Interviewer: The target is a bacterial arsenate reductase, with this sequence: MQFIEYPKCSTCIKARKYLEAKNVTFIDRHIHVDTPTADELKRWIPLSGLTVEQFFNTSGKVYRDNNYKEKLKIMSYDEKIKALSENGMLIKRPLLVSDTKVLVGFKESAYEEIAREMNHES

The starting binder is a nanobody: QLQLVESGGGLVQAGGSMRLSCAASGSIRDETIGWHRQAPGKQRELVAAIGIVRAKYDDSVKGRFTISRDNTKNTVYLQMNSLKVEDTAVYYCARFDFRSPDGWDYWGQGTQVTVSS

Predicted structure:
Amino acid sequence: MQFIEYPKCSTCIKARKYLEAKNVTFIDRHIHVDTPTADELKRWIPLSGLTVEQFFNTSGKVYRDNNYKEKLKIMSYDEKIKALSENGMLIKRPLLVSDTKVLVGFKESAYEEIAREMNHES
Amino acid sequence: QLQLVESGGGLVQAGGSMRLSCAASGSIRDETIGWHRQAPGKQRELVAAIGIVRAKYDDSVKGRFTISRDNTKNTVYLQMNSLKVEDTAVYYCARFDFRSPDGWDYWGQGTQVTVSS
């Protein structure tokens, strides 16, 4: 299971502390250095139950400075995937990736469910 | 505790090449390792990093430097080609650790790289 985060991200800190308190093991992945690939995103988006647009960090500087609010209206699915894979700061964080689920951001109830599943199988 | 030790620095003429090594005391298979540098009077900056699936480079070294990993030797390398005087710095390796203030920890003592004209 991969936890994909950025240092000093307050949401990431909350999510990581939750996982550590539940003794969940994970591979700690740097979203900027080790950005999700296009192939990973194509596999992960269906597992999240979200749209590709919901993976965009709309509160981030990259999103605002490059006018993604307007660009997303005319971009194809593949162009959106490419944009996310080329700049990890454009991706909403943290990501929690298992074989069956992908969580975007931090929702304690969703994290609790994954933590129970991981600890039940140990 | 994980320890990182840099080696391979020295004096090189501009246009030359050099390879740095970052030897780890334990497994780095699932770790993100970064090469950083600090020039005199400047702040330490990330030069290149290697994660699980990707490597990333600062724009100033892209195309000239290559980061690589040998998990059997627990070592990360920085191959530096087409060296410039501006590349003169102490080079450090560190591990990604989100708990650290700037996201990097287990800093080595560094290795000096001096590029002469």
């Amino acid at each position: 299971m991969q936890f994909i985060e950025y240092p000093k991200c307050s949401t990431c800190i909350k999510a990581r502390k939750y996982l550590e308190a539940k003794n969940v093991t994970f591979i700690d992945r740097h979203i900027h250095v080790d950005t999700p690939t296009a192939d990973e995103l194509k596999r992960w988006i269906p597992l999240s139950g979200l749209t590709v647009e919901q993976f965009f960090n709309t509160s981030g500087k990259v999103y605002r400075d490059n006018n993604y609010k307007e660009k997303l209206k005319i971009m194809s699915y593949d162009e959106k995937i490419k944009a996310l894979s080329e700049n990890g700061m454009l991706i909403k964080r943290p990501l929690l990736v298992s074989d069956t689920k992908v969580l975007v951001g931090f929702k304690e109830s969703a994290y609790e469910e994954i933590a129970r599943e991981m600890n039940h199988e140990s | 505790q994980l320890q990182l030790v840099e080696s391979g620095g020295g004096l090189v003429q501009a246009g030359g090449s050099m390879r740095l090594s970052c030897a780890a005391s334990g497994s780095i298979r699932d770790e993100t390792i970064g090469w950083h540098r600090q020039a005199p009077g400047k702040q330490r900056e990330l030069v290149a990093a290697i994660g699980i699936v990707r490597a990333k480079y600062d724009d100033s070294v892209k195309g000239r430097f290559t980061i690589s990993r040998d998990n059997t030797k627990n070592t990360v390398y920085l191959q530096m080609n087409s060296l410039k005087v501006e590349d003169t710095a102490v080079y450090y390796c560190a591990r990604f650790d989100f708990r650290s203030p700037d996201g990097w920890d287990y800093w080595g003592q560094g290795t000096q790289v001096t590029v002469s004209s």

Where do they meet?

Designer: The site centers on the target stretch from Phe26 to Thr37, a strand and its flanking loops, together with Glu5, Pro7, Lys8 and the helix residues Arg16, Glu20, Glu40 and Ser85. All structures and outcomes here are computed, and none has experimental confirmation.

Numbering the nanobody sequentially, Asp30 in CDR1 rests on target Ile27. CDR2 runs along target Val33 to Thr37, with backbone hydrogen bonds to Asp34. In CDR3, Phe96 and Phe98 provide packing, while Arg99 forms a salt bridge with target Glu20 but sits near the similarly charged target Arg16.

Interviewer: Does binding rise with the nanobody mutations R54I and F98W?

Designer: No, predicted binding falls sharply. Binder Arg54 originally lies along the target's Asp34 loop and hydrogen-bonds to the backbone of Thr35, Pro36 and Ser85, while binder Phe98 rests on target Glu5. Isoleucine's side chain cannot make those bonds, a plausible cost, but this candidate has no reliable pose and neither mutation is isolated.

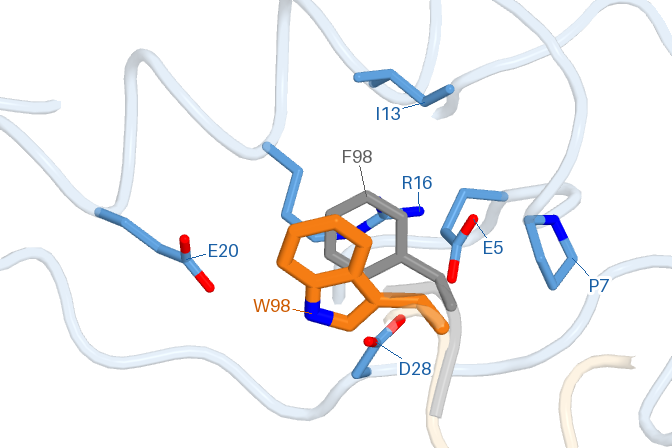
F98W is shown with the old side chain gray, the new one orange, and target residues including Glu5, Arg16 and Glu20 blue. The close-ups each come from a single predicted structure, whose polar contacts are dashed; the text follows the consensus of the predictions, so the two can differ.

Interviewer: Is D30V with R54L an upgrade over the starting design?

Designer: No, it's a large predicted downgrade. The mutations alter CDR1's contact point with target Ile27 and again replace binder Arg54 with a hydrocarbon side chain. Losing arginine's hydrogen bonds could explain both results, though the new pose is too uncertain to show it.

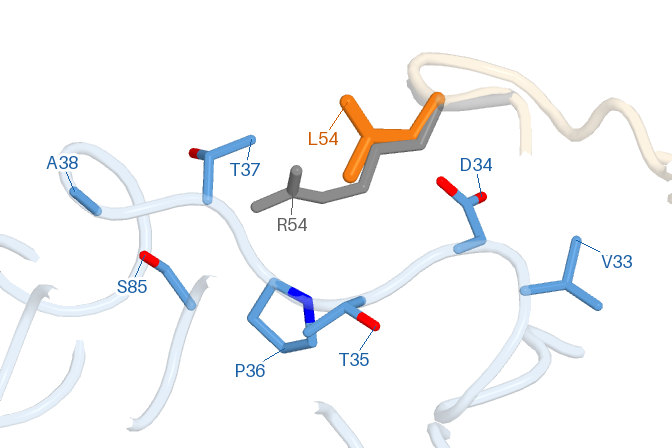
R54L is laid onto the earlier design's pose, near target Asp34, Thr35, Pro36 and Ser85.

Interviewer: Do F98W and D102Y make the association less stable?

Designer: Yes, it is modelled as less stable, so the starting design remains the current lead. Binder Phe98 contacts target Glu5, whereas binder Asp102 has no consistent partner. Both replacements add bulk, but without a dependable pose the cause stays open.

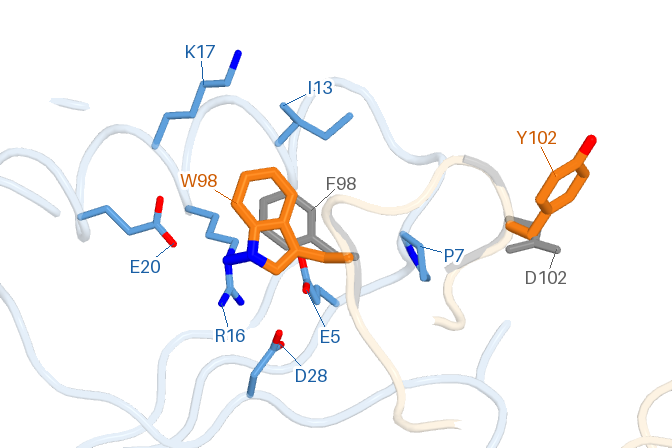
F98W and D102Y appear with target residues including Glu5, Arg16, Lys17 and Glu20.

Interviewer: Good or bad for binding: F98Y with G103D?

Designer: Good, by prediction, and this candidate becomes the current lead. Binder position 98 trades its contact with target Glu5 for packing against Arg16 and Glu20, plus a hydrogen bond to Glu20. Tyrosine's hydroxyl may suit that charged surface. Binder Asp103 grazes target Pro7, as glycine does, and also Lys8, whose charge complements it. Binder Ile52 leaves target Arg29, and binder Arg99 is no longer close to target Arg16. Either mutation could be responsible.

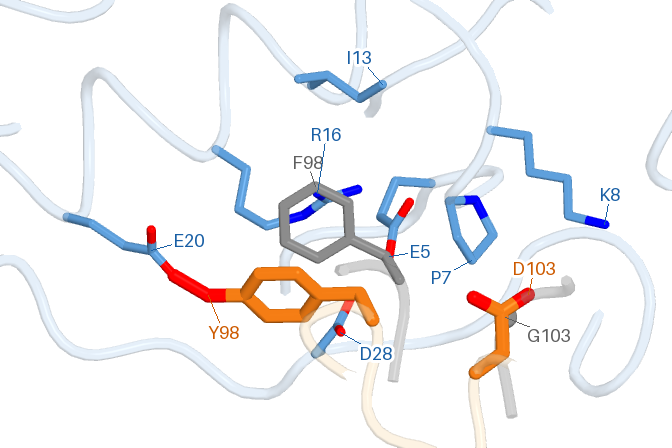
F98Y and G103D appear with target residues including Pro7, Lys8, Arg16 and Glu20.

Interviewer: Does binding rise after A55T?

Designer: No, predicted binding stays about flat, and the mutation is not kept. Binder Ala55 only brushes target Val33. Threonine loses that touch while binder Val53 gains packing on target Thr37, perhaps an even trade.

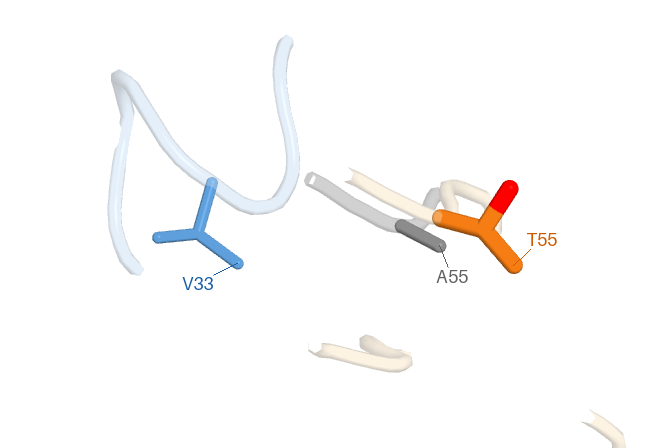
A55T is shown beside target Val33.

Interviewer: Is P101R an upgrade over the current lead?

Designer: Yes, it's a predicted upgrade, and it is carried forward. In CDR3, Pro101 has no regular partner, whereas Arg101 hydrogen-bonds through its backbone to target Lys8. Removing proline's constraint may let the loop settle differently. Binder Tyr98 gives up its packing on target Arg16 and its bond to Glu20, and gains packing on Glu5 and Arg29. Binder Val53 also reaches target Arg29.

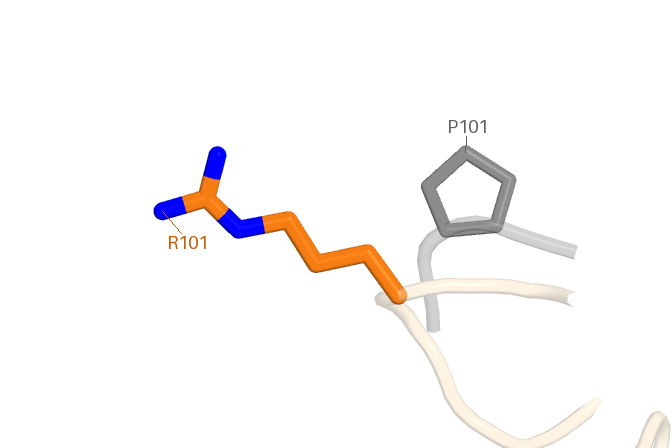
P101R is shown with no target residue close enough to draw.

Interviewer: Do E31H and D97N make the association less stable?

Designer: Yes, much less stable in the prediction. Neither binder position, 31 in CDR1 or 97 in CDR3, holds a steady target contact before or after. Both lose a negative charge, and binder Val53 slips off target Arg29, but the contacts hardly explain so large a drop.

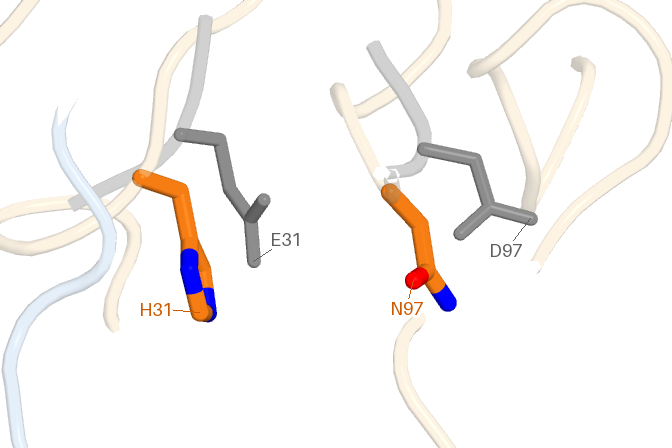
E31H and D97N are shown with no target residue in drawing range.

Interviewer: Good or bad for binding: E31H with F96I?

Designer: Bad, as computed. Binder Phe96 lies against target Pro7 and His30, and isoleucine keeps only His30, perhaps because it lacks the ring's reach. Binder His31 finds no partner. New contacts elsewhere, including binder Thr32 on target Val33, do not rescue the pair.

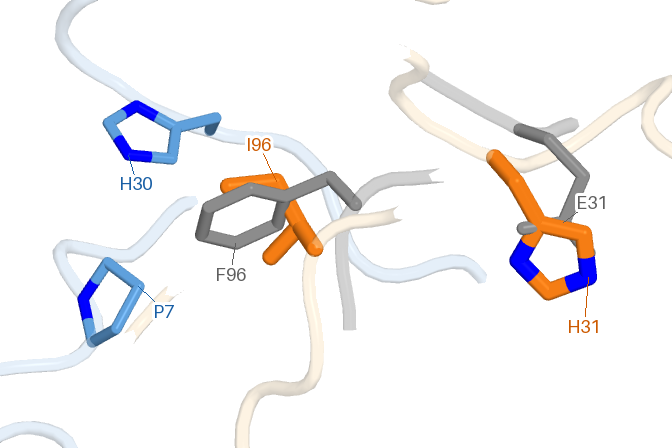
F96I and E31H are shown with target Pro7 and His30.

Interviewer: Does binding rise after A49W and Y98R?

Designer: No, it is predicted to fall steeply, with no trustworthy pose. Binder Ala49 skims target Val33, where tryptophan may not fit. Binder Tyr98 spans target Glu5, Pro7, Asp28, Arg29 and His30, and hydrogen-bonds to His30's backbone, a fit that flexible arginine may not reproduce. Either change could be the cause.

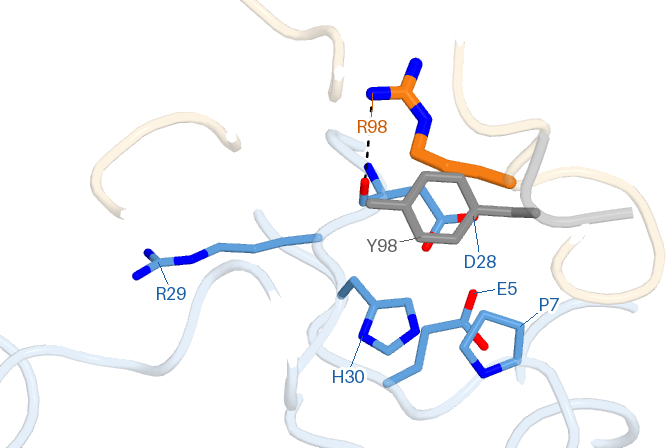
Y98R appears among target Glu5, Pro7, Asp28, Arg29 and His30.

Interviewer: Is E31H alone an upgrade?

Designer: No, it's a large computed downgrade. Binder position 31 still has no steady contact, yet binder Tyr98 loses its packing on target Glu5 and Arg29 and its bond to His30, touching Arg16 instead. I infer that the glutamate helps indirectly, through loop shape or charge. This also means the earlier pairs containing E31H do not show that D97N or F96I is harmful.

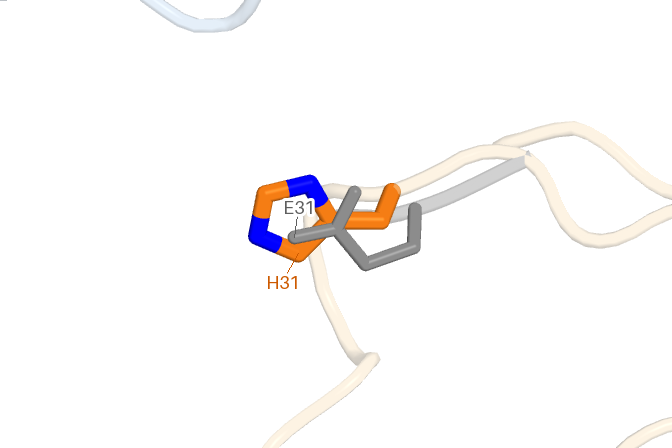
E31H is shown with no target residue near enough to include.

Interviewer: Does V53I make the association less stable?

Designer: No, modelled stability is about the same, and the current lead keeps valine. Binder Ile53 retains the backbone hydrogen bond to target Asp34, which needs no particular side chain. It loses packing on target Arg29, while binder Ala49 settles onto target Val33, possibly compensating.

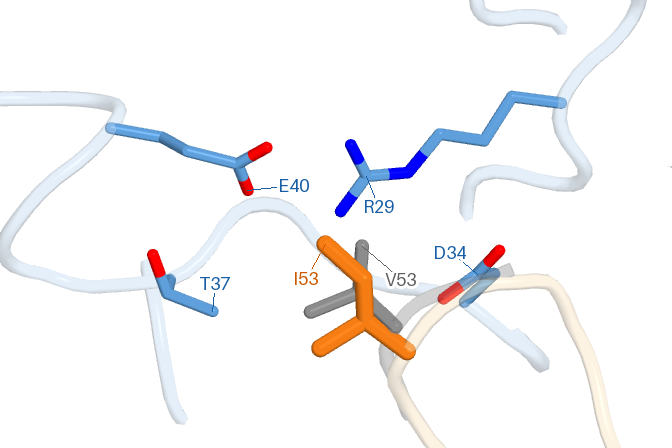
V53I appears with target Arg29, Asp34, Thr37 and Glu40.

Interviewer: Good or bad for binding: R54Y with Y98F?

Designer: Very bad, by prediction, and the binder cannot be placed with confidence. Tyrosine is unlikely to reproduce binder Arg54's bonds to the backbone of target Thr35, Pro36 and Ser85. Phenylalanine lacks the hydroxyl that links binder Tyr98 to target His30. Both losses are plausible, but they cannot be separated.

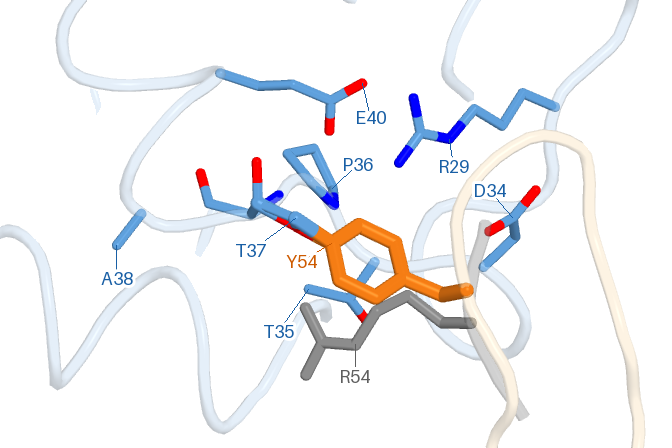
R54Y appears with target residues including Asp34, Thr35, Pro36 and Thr37.

Interviewer: Does binding rise after F96Q?

Designer: No, expected binding falls a long way. Binder Phe96 packs against target Pro7 and His30, whereas glutamine merely grazes His30. Binder Tyr98 also loses target Arg29 and its bond to His30. A polar side chain seems a poor substitute for a broad nonpolar surface against those rings.

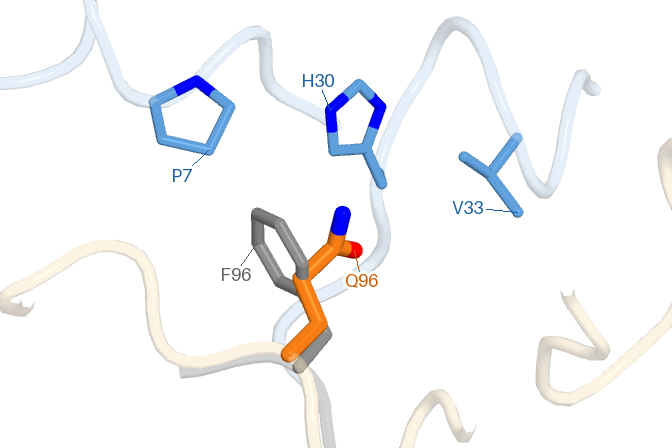
F96Q is shown with target Pro7, His30 and Val33.

Interviewer: Is A55I an upgrade over the current lead?

Designer: No, it's a severe predicted downgrade. Isoleucine loses alanine's light touch on target Val33. Binder Val53, Lys56 and Tyr98 come off target Arg29, His32 and Glu5, respectively, although packing appears on target Thr37 and Asp28. The branched side chain may disturb how CDR2 sits.

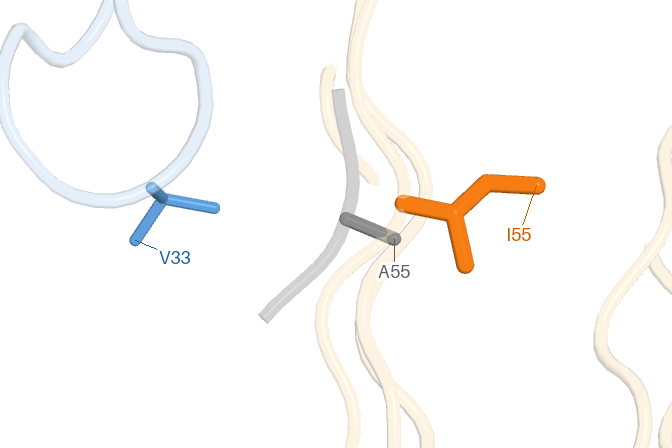
A55I is shown beside target Val33.

Interviewer: Do K56Y and R101D make the association less stable?

Designer: Yes, far less stable as modelled. Binder Lys56 rests on target His32 and Val33, but tyrosine keeps only Val33. Binder Asp101 lacks arginine's backbone bond to target Lys8, so an opposite charge does not guarantee a contact. Binder Tyr98 also loses part of its hold, and neither mutation can be singled out.

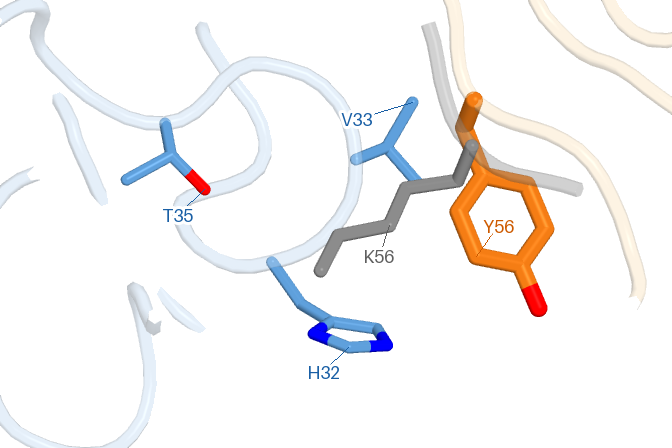
K56Y appears with target His32, Val33 and Thr35.

Interviewer: Good or bad for binding: G51R with V53Y?

Designer: Very bad in the prediction, which yields no convincing pose. Binder Gly51 lies just against target Val33 and Asp34, while binder Val53 contacts target Arg29 and Asp34. Much larger side chains might crowd CDR2 away from its backbone hydrogen bonds.

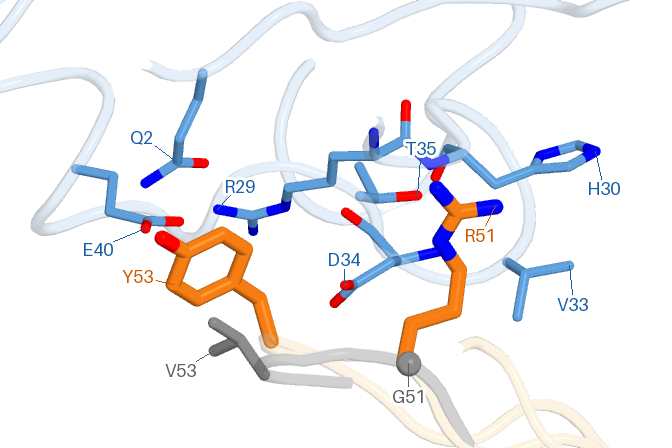
V53Y and G51R are laid onto the earlier design's pose, near target Arg29, Val33 and Asp34.

Interviewer: Does binding rise after G51Q?

Designer: No, predicted binding drops heavily. Replacing binder Gly51 is enough to leave the pose unresolved. Glycine may allow a close approach to target Val33 and Asp34, or a backbone shape that glutamine and arginine disfavor.

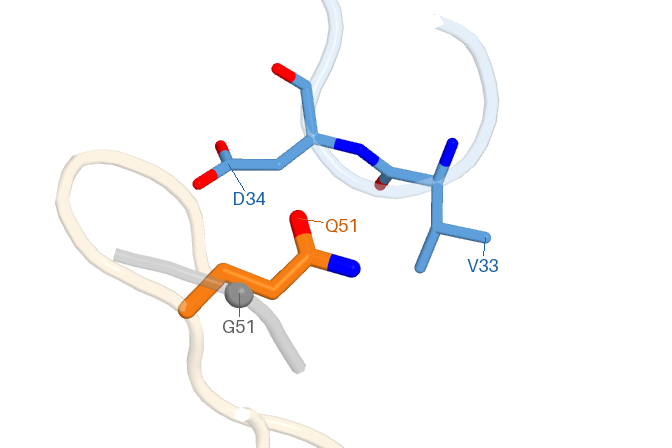
G51Q is shown with target Val33 and Asp34.

Interviewer: Is A55T an upgrade now that the current lead carries P101R?

Designer: No, this time it's a predicted downgrade. Threonine again loses the touch on target Val33. Now binder Val53 also leaves target Arg29, and binder Tyr98 exchanges target Glu5 and Asp28 for Arg16. That undoes some contacts gained with P101R, which may be why the same mutation is neutral without it.

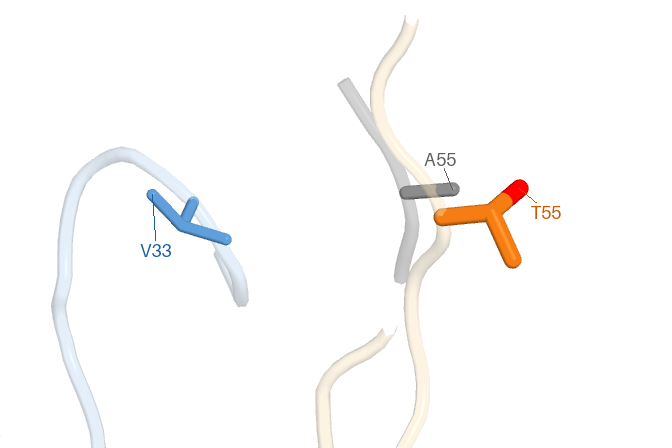
A55T appears next to target Val33.

Interviewer: Do D30Q and Y98T make the association less stable?

Designer: Yes, its computed stability is much lower. Binder Gln30 rests on target Ile27 just as aspartate does. Binder Thr98 hydrogen-bonds to target Glu5, Arg16 and Asp28, but lacks tyrosine's contacts with Arg29 and His30. New polar bonds may not replace the ring's packing, although D30Q could contribute too.

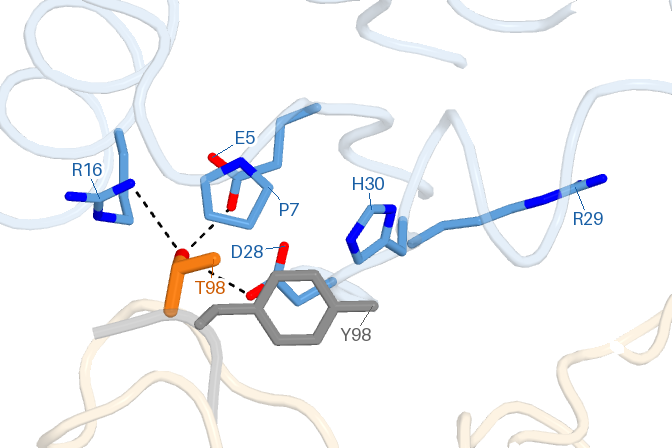
Y98T appears among target Glu5, Pro7, Arg16, Asp28, Arg29 and His30.

Interviewer: Which candidate is best overall?

Designer: The one carrying F98Y, P101R and G103D: QLQLVESGGGLVQAGGSMRLSCAASGSIRDETIGWHRQAPGKQRELVAAIGIVRAKYDDSVKGRFTISRDNTKNTVYLQMNSLKVEDTAVYYCARFDYRSRDDWDYWGQGTQVTVSS

Its predicted binding is far better than the starting design's, with moderate confidence in the modelled interface.

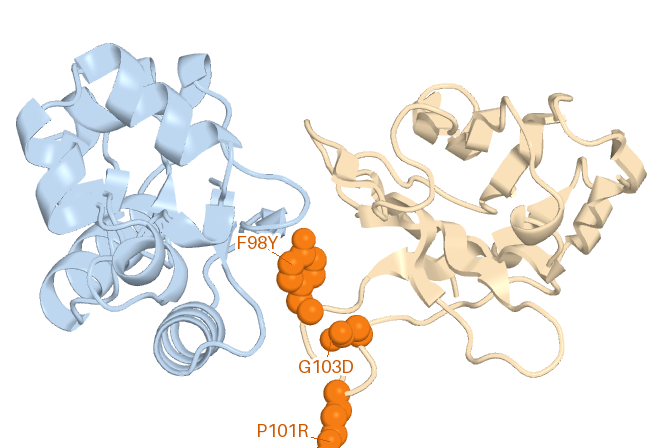
The whole complex shows the target in pale blue and the binder in pale orange, with the side chains from F98Y, P101R and G103D as orange spheres.

Interviewer: What does this target want from a binder?

Designer: The predictions favor a CDR2 that lies close against the target, with the backbone of binder residues 52 to 54 hydrogen-bonded to target Asp34. That goes with glycine at binder position 51, alanine at 55, and valine or isoleucine at 53. Binder Arg54 donates hydrogen bonds to the target backbone, and every candidate replacing it fares far worse, though always alongside another mutation.

In CDR3, they favor nonpolar Phe96 against target Pro7 and His30, and Tyr98, whose ring covers target Glu5, Pro7 and Asp28 to His30 while its hydroxyl bonds to the backbone. Target Lys8 is met by the backbone of binder Arg101 and a salt bridge from binder Asp103. Of the retained mutations, only P101R shows its benefit in isolation.

The predictions argue against bulk at binder positions 51 and 55, glutamine at 96, and giving up the tyrosine at 98, though that evidence comes from paired mutations. They also favor keeping binder Glu31 over histidine, even though it makes no steady contact with the target.